Biochemist: The target is a bacterial glycine cleavage system H protein, and the binder is a nanobody, numbered sequentially rather than by an antibody scheme.

Target: MSNPNLKFARTHEWVLSEGETAKVGISDFAVKELTDLVFMQLPGVGSEMKVGEVFGEVESVKAVSDLYGPVSGTVAAVNSELPGNLQWLSDDPFGKGWIAEIKLADRKELEALMSQDEYVKFCESQAH

Starting nanobody: EVQLVESGGGLVQAGGSLRLSCVASGIIFEEHALAWYRQPPGNERDWVATIRKSRTQYADSVKGRFTVSRDNAKNTLYLQMNSLEPEDTATYYCWDFNSKIWGQGTLVTVSS

Structure prediction before any mutation:
């Protein structure tokens, strides 16, 4: 059973849409690959997110990874508590682990993203 | 054995400054990610600032007033706290992300 409003990018960002807005985060699959998280760089409120362009960054004790826009829109809010509560990315990735809320520029971009079922299959194929 | 020992806490008037120290032993200090947290009386522990090498990040409530720094030769993490407010009253802890060890804390009281 999957939430039709929850979509995933190939770069492991998720989008939970609700009308003309959406929350954006990263999947727990991506967080597990990074290990112990240290930093998260949030986007600026009022900035523009664009599909495929870097909007933020996460750093673990091992690596630094960019976060890529899964959809386009204006950043309306950010989870300013997240840099001090990075465990939420593992413990509650689709709830407290949200990174940004955006006002969607083009809802058709959601059609290019994977459903949760497609995303699970995609992650399994990457493990080969 | 890994140890983190904070010091430098005390009583200070609003608008004042304090410098906290956290001396680390038993770690490869210059390679570890380190942070300051604080626990206000009767509240949960809140993040203050993180440093790894030269990269720093701060909670919004302390930006522009607090500076985290490190002295690798002394294995010491610092927190310079300026323009202190009564809301900064808390026990301050250092944290090592790599070893997952807390210090025992140092109390800062800011009076109005």

Where is the site?

Structural biologist: It centres on target strands carrying hydrophobic V38, F39 and M40, polar Q41, and acidic E57 and E59. Loop residues including D36 and V61, and helical P83 and G84, complete it. Every structure and binding outcome here is computed, not measured.

Biochemist: The first variant makes A33G and K100G in the nanobody. A33 in CDR1 rests against target V38, and K100 in CDR3 forms a salt bridge with target D36. What happens to predicted affinity?

Structural biologist: It decreases sharply, and no reliable binding arrangement emerges. Glycine removes both side chains and may loosen the loops, though the two effects can't be separated. The starting design remains the parent, the best so far, on which each variant is built.

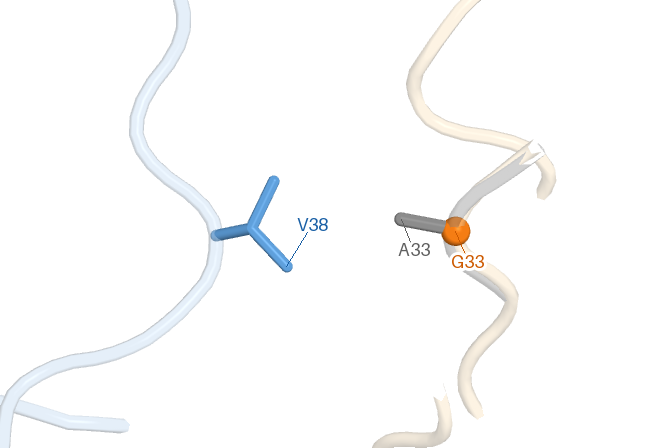
A33G near target V38, laid onto the parent's pose, with old in gray, new in orange and target in blue. These views use one predicted model apiece and draw its polar contacts as dashes; a bond that most other predictions lack is treated as absent in the text.

Biochemist: Now R52G, R55H and Q57N, in CDR2. All three originals touch target F39. R52 also pairs with target E59 and hydrogen-bonds to the S60 and V61 backbone, R55 pairs with target E57 and E59, and Q57 hydrogen-bonds to target M40's backbone. Enhancing, neutral or detrimental?

Structural biologist: Strongly detrimental in the prediction, with the nanobody's placement uncertain. Losing both arginines beside an acidic patch is a plausible cause.

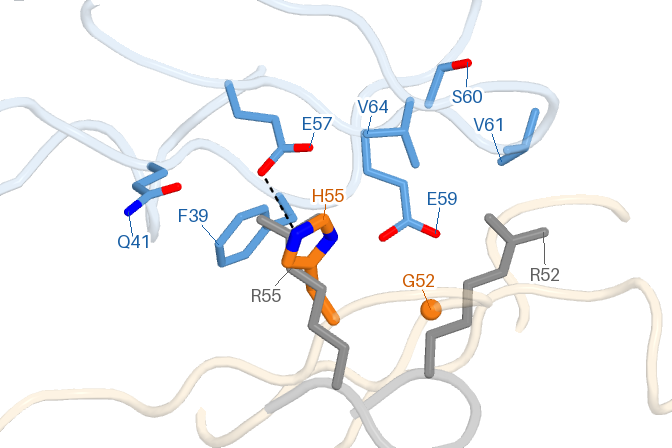
R55H and R52G with target F39, E57, E59 and V61.

Biochemist: With I51V, R52Q and R55T, is modelled binding tightened or loosened? These replace the same arginines, plus I51, which only grazes target F39.

Structural biologist: Much loosened, by the look of it, with no dependable complex. Glutamine and threonine can hydrogen-bond, but they lack the charge that probably suits the target's glutamates.

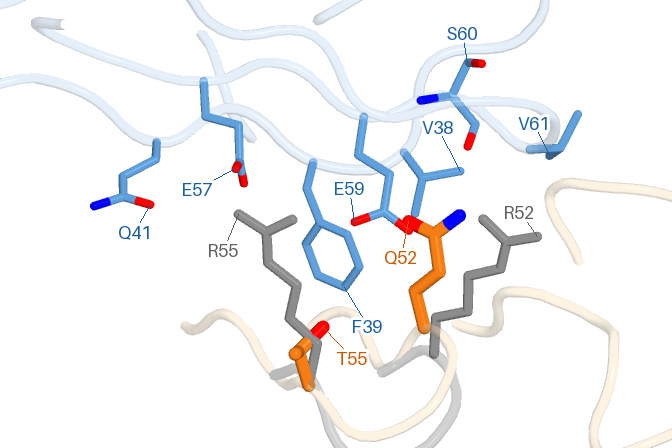
R52Q and R55T, laid onto the parent's pose, near target F39, E57 and E59.

Biochemist: How does I51P alone affect predicted affinity, given that marginal contact with target F39?

Structural biologist: It falls steeply, and the docking becomes uncertain. Contacts don't explain that. Proline lacks a backbone NH and may distort the segment presenting the nanobody's T50 and R52.

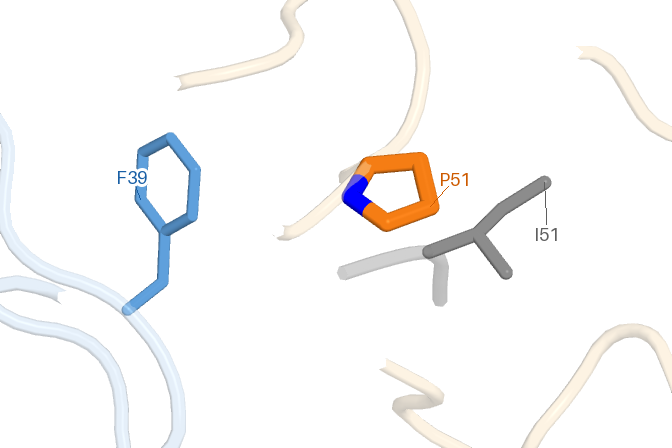
I51P beside target F39.

Biochemist: How would you classify T50L, R52K and R55N? T50 in CDR2 lies against target F39, as do the two salt-bridging arginines.

Structural biologist: As heavily detrimental to predicted binding, with no trustworthy placement. Keeping a positive charge at 52 isn't enough in this combination. Lysine's shorter reach, leucine's bulk or the loss of R55 could each matter.

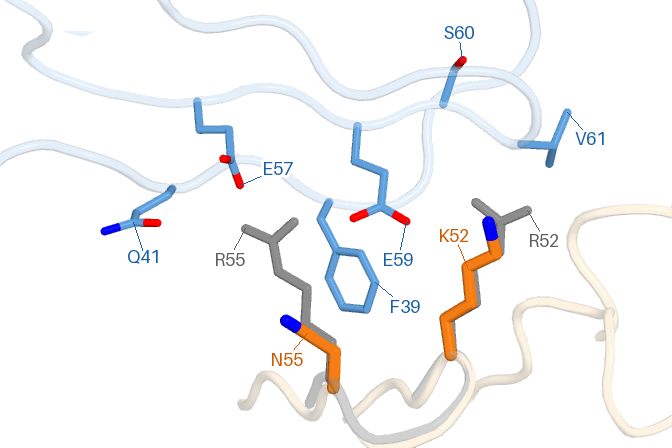
R52K and R55N, overlaid on the parent's pose, near target F39, E57 and E59.

Biochemist: Do T50I, I51F and R52S tighten or loosen the modelled interface? The originals all meet target F39, I51 only faintly, and R52 bridges to target E59.

Structural biologist: They appear to loosen it. I50 merely brushes target V38 and F39, and F51 makes no lasting contact. The nanobody's S52 and S54 hydrogen-bond to target E59, but R55 loses its bridge there, and Q57 loses its bond to target M40. The new bonds probably can't repay the lost packing and charge pairing.

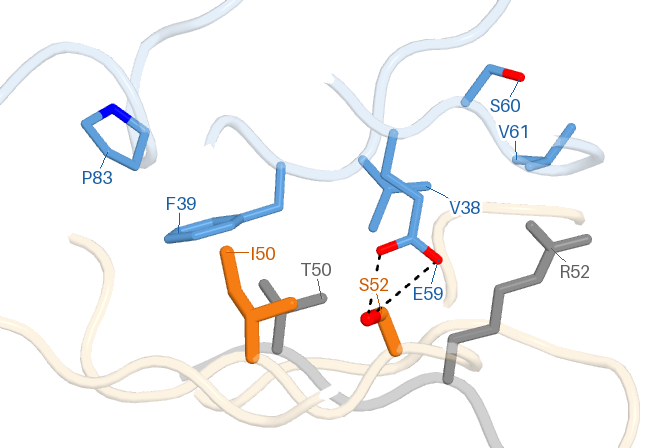
R52S and T50I with target V38, F39 and E59.

Biochemist: F97 in CDR3 sits against target V38. What does F97A do to affinity?

Structural biologist: Predicted affinity increases, and this becomes the parent. A97 still meets V38, although R52 loses its hold on target S60 and V61. The contacts don't explain the gain; perhaps a methyl group fits beside V38 more easily than a ring.

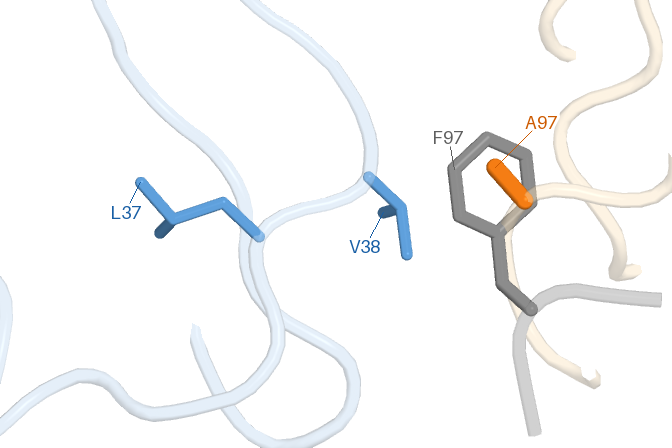
F97A beside target L37 and V38.

Biochemist: On that parent, how do you class T50I, R52D and K100T? T50 and R52 touch target F39, R52 pairs with target E59, and K100 now only skims target D36.

Structural biologist: Severely detrimental, as computed, leaving no credible arrangement. Aspartate at 52 would face a like charge in E59, so repulsion is a reasonable suspect.

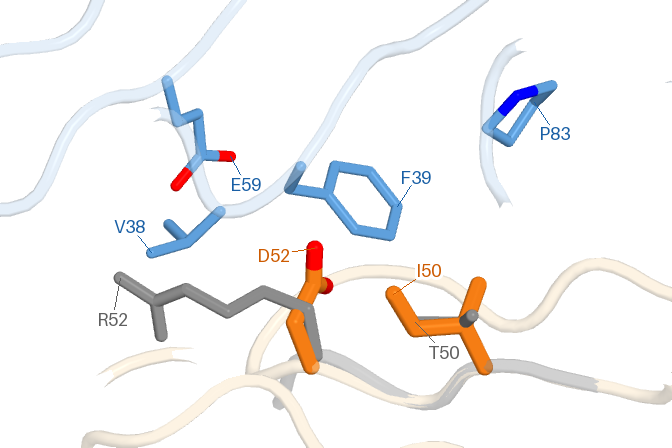
R52D and T50I, placed on the parent's pose, near target V38, F39 and E59.

Biochemist: Next come R52Y, Q57F and K100S. R52 and K100 have those same contacts, while Q57 lies against target F39 and P83 and bonds to M40's backbone. Tighter or looser?

Structural biologist: Far looser, by the prediction, and the geometry is unresolved. Aromatic rings might seem natural partners for F39, but these side chains can't replace the salt bridge or glutamine's backbone bond, which may be why.

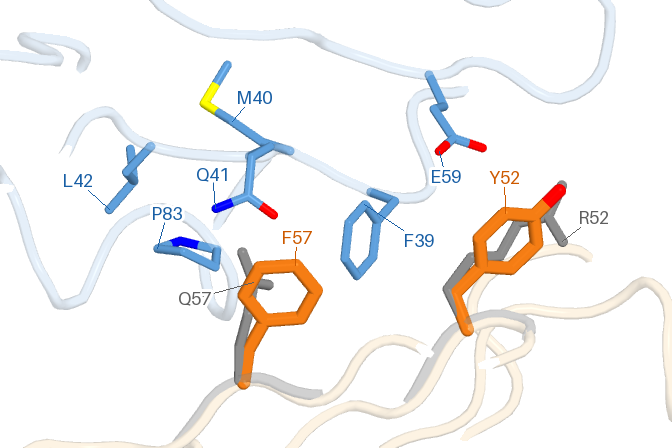
Q57F and R52Y, laid onto the parent's pose, near target F39, M40, E59 and P83.

Biochemist: Evaluate R52M, Q57A and N98W. Two again replace partners of target F39, while N98 in CDR3 scarcely reaches target V38 and V61.

Structural biologist: Expected affinity drops greatly. M52 nestles against target V38, F39 and E59, and W98 against V38 and V61, but A57 only grazes P83. The added hydrophobic contact apparently can't offset losing R52's salt bridge and Q57's packing and hydrogen bond.

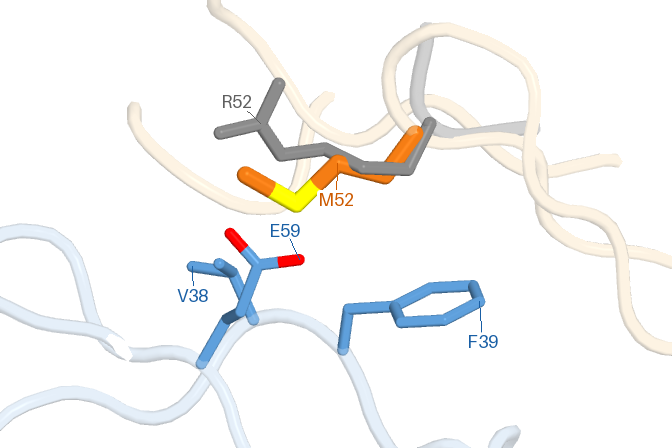
R52M with target V38, F39 and E59.

Biochemist: Are T50S and K53R enhancing, neutral or detrimental? T50 touches target F39, while K53, also in CDR2, has no consistent target partner.

Structural biologist: Enhancing, in the prediction, so both carry forward. S50 still touches F39, R53 finds no steady partner, and Q57 loses its bond to target M40. Those contacts offer no explanation, and neither change can take the credit alone.

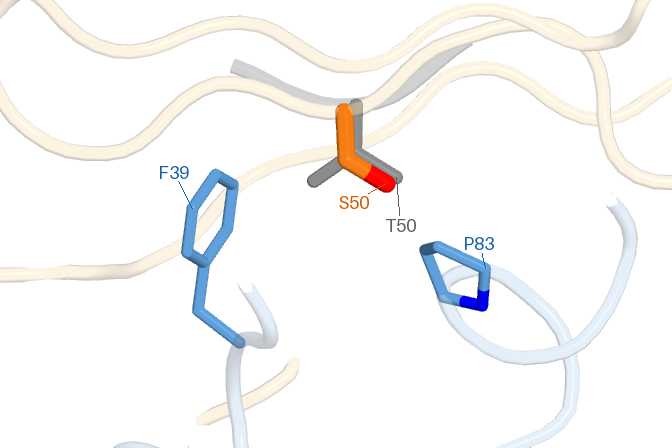
T50S beside target F39 and P83.

Biochemist: With Q57P and A97D, does the grip tighten or loosen? Q57 still contacts target F39 and P83, and A97 target V38.

Structural biologist: The modelled grip loosens greatly, with no convincing placement. Proline may strain the backbone, and aspartate would put a charge against hydrophobic V38.

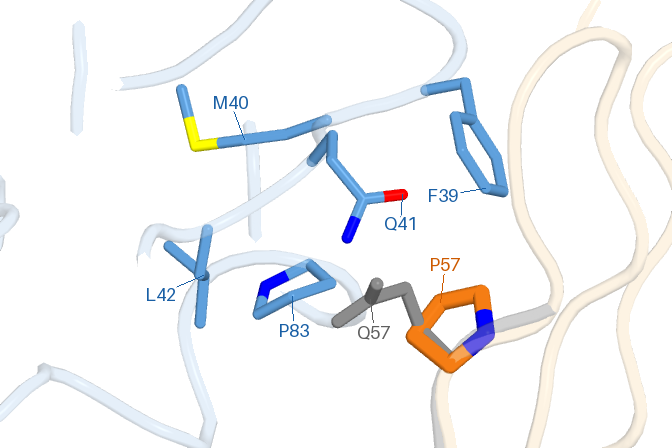
Q57P, overlaid on the parent's pose, near target F39, M40 and P83.

Biochemist: What is the effect of F29I, S50T and R55M? F29 in CDR1 has no stable target contact, S50 touches target F39, and R55 touches F39 while bridging to target E57 and E59.

Structural biologist: Computed affinity rises, making this the parent. T50 meets F39, and M55 lies against target F39 and Q41. Q57 regains its bond to target M40, and N98 settles against target V38. Methionine's flexible, nonpolar chain may suit the F39 surface, but this variant doesn't separate the three changes.

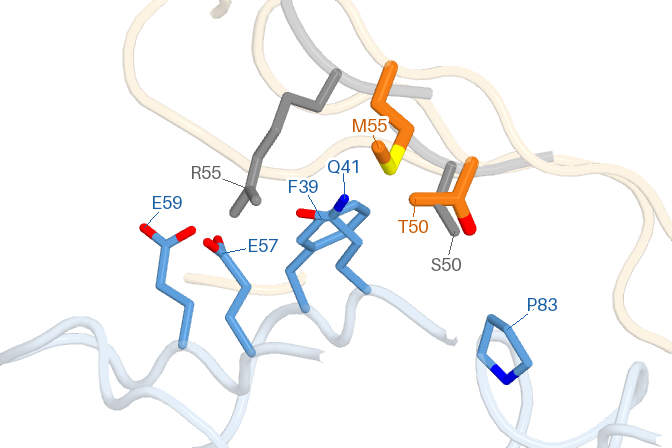
R55M and S50T with target F39, Q41, E57 and E59.

Biochemist: A33 and N98 both now rest on target V38. Where do you place A33G with N98L?

Structural biologist: It's predicted to be very detrimental, with no reliable complex. Both variants containing A33G fare badly, hinting that alanine's methyl group matters, but leucine at 98 could also fit poorly.

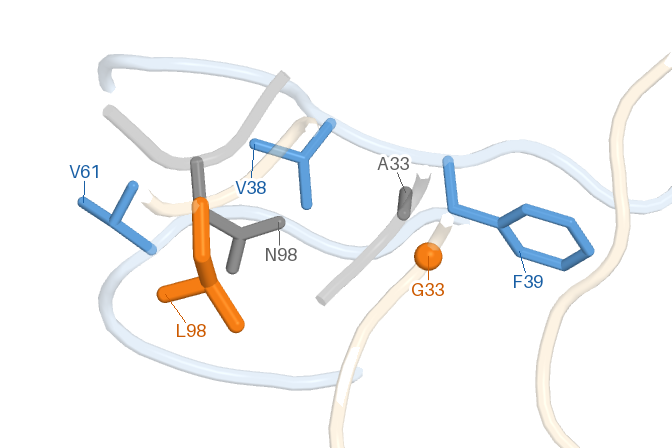
N98L and A33G near target V38, F39 and V61.

Biochemist: With R52T, Q57E and A97G, is binding tightened or loosened? R52 and Q57 both touch target F39, R52 pairs with target E59, Q57 bonds to target M40's backbone, and A97 meets target V38.

Structural biologist: Sharply loosened, going by the prediction, and no dependable arrangement remains. Removing a positive charge and adding a negative one probably suits this acidic site poorly, and glycine gives up the methyl group beside V38.

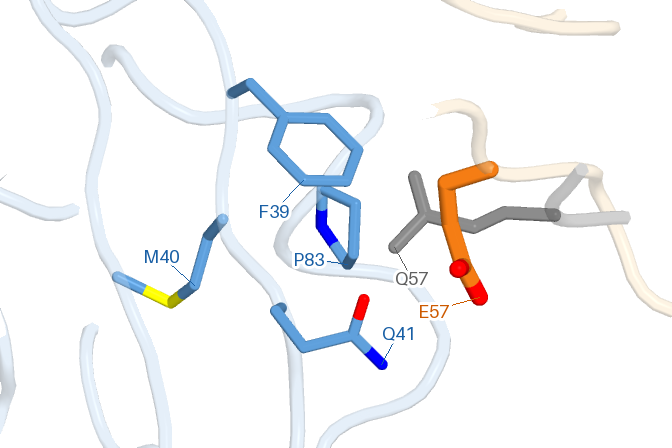
Q57E with target F39, M40, Q41 and P83.

Biochemist: M55R alone restores arginine where methionine touches target F39 and Q41. How does affinity respond?

Structural biologist: Predicted affinity decreases greatly, so the parent keeps M55. R55 touches F39 and recovers its salt bridges to target E57 and E59, but the Q41 contact goes, as does N98's with target V38. This isolates methionine as the better residue in this parent. Perhaps the bridges don't repay the cost of stripping water from the charges, or they shift the nanobody unfavorably.

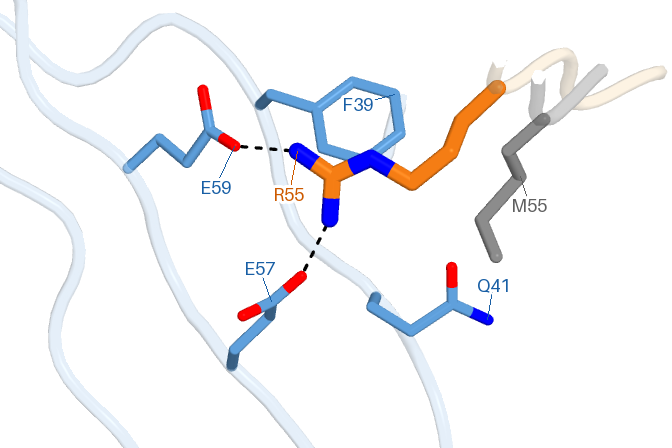
M55R with target F39, Q41, E57 and E59.

Biochemist: How do you classify T50S, Q57W and N98D? T50 and Q57 touch target F39, Q57 also holds target M40 and P83, and N98 meets target V38.

Structural biologist: As strongly detrimental to modelled binding, with the placement uncertain. Serine at 50 is tolerated in an earlier parent, so tryptophan's bulk or aspartate's charge beside V38 seems likelier to blame.

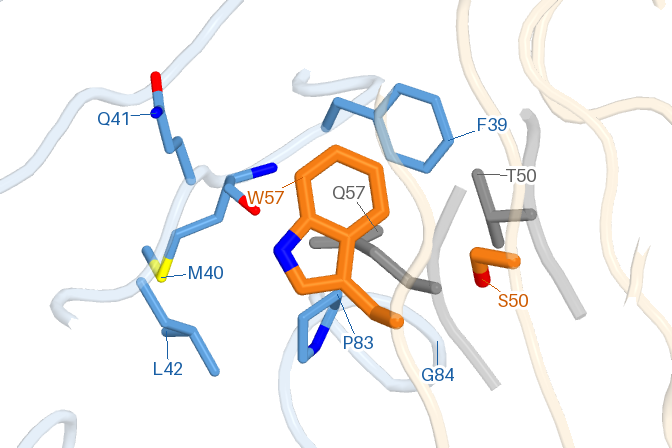
Q57W and T50S near target F39, M40, P83 and G84.

Biochemist: Which design is best overall?

Structural biologist: The one carrying F29I, K53R, R55M and F97A, with threonine restored at 50. It is predicted to bind far better than the start, through a confidently modelled interface.

Final nanobody: EVQLVESGGGLVQAGGSLRLSCVASGIIIEEHALAWYRQPPGNERDWVATIRRSMTQYADSVKGRFTVSRDNAKNTLYLQMNSLEPEDTATYYCWDANSKIWGQGTLVTVSS

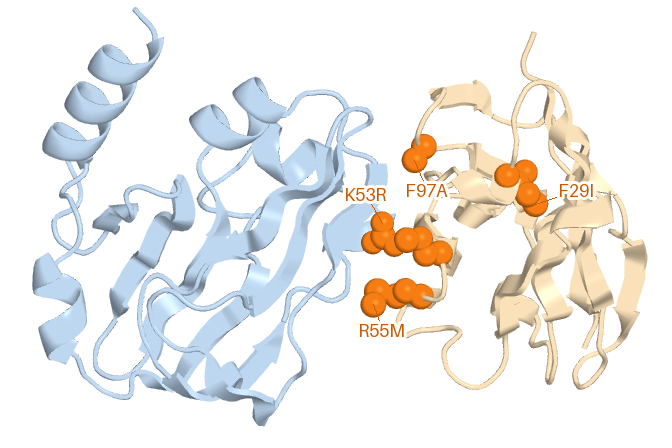
The final complex, target pale blue and nanobody pale orange, with side chains that differ from the start as orange spheres.

Biochemist: So what does this target want from a binder?

Structural biologist: The predictions favor close cover of target F39 by the nanobody's T50, R52, M55 and Q57, and modest side chains, A33, A97 and N98, against target V38. The clearest evidence, from single changes, supports alanine over phenylalanine at 97 and methionine over arginine at 55.

Around that core, R52 pairs with target E59, and in the final model R53 bridges to E57 and E59, possibly freeing position 55 to be nonpolar. Q57's amide bonds to target M40's backbone. In the framework, W47 lies against target P83 and G84, Y37 bonds to G84's backbone and D60 to target S80, though no variant tests these.

The predictions disfavor proline at 51. Less certainly, because other changes accompany them, they argue against glycine at 33, leucine or isoleucine at 50, and acidic residues facing target V38 or the glutamates. Every variant replacing R52 or Q57 also fares worse, always in combination, so the favored choice is a long positive side chain at 52 and glutamine at 57.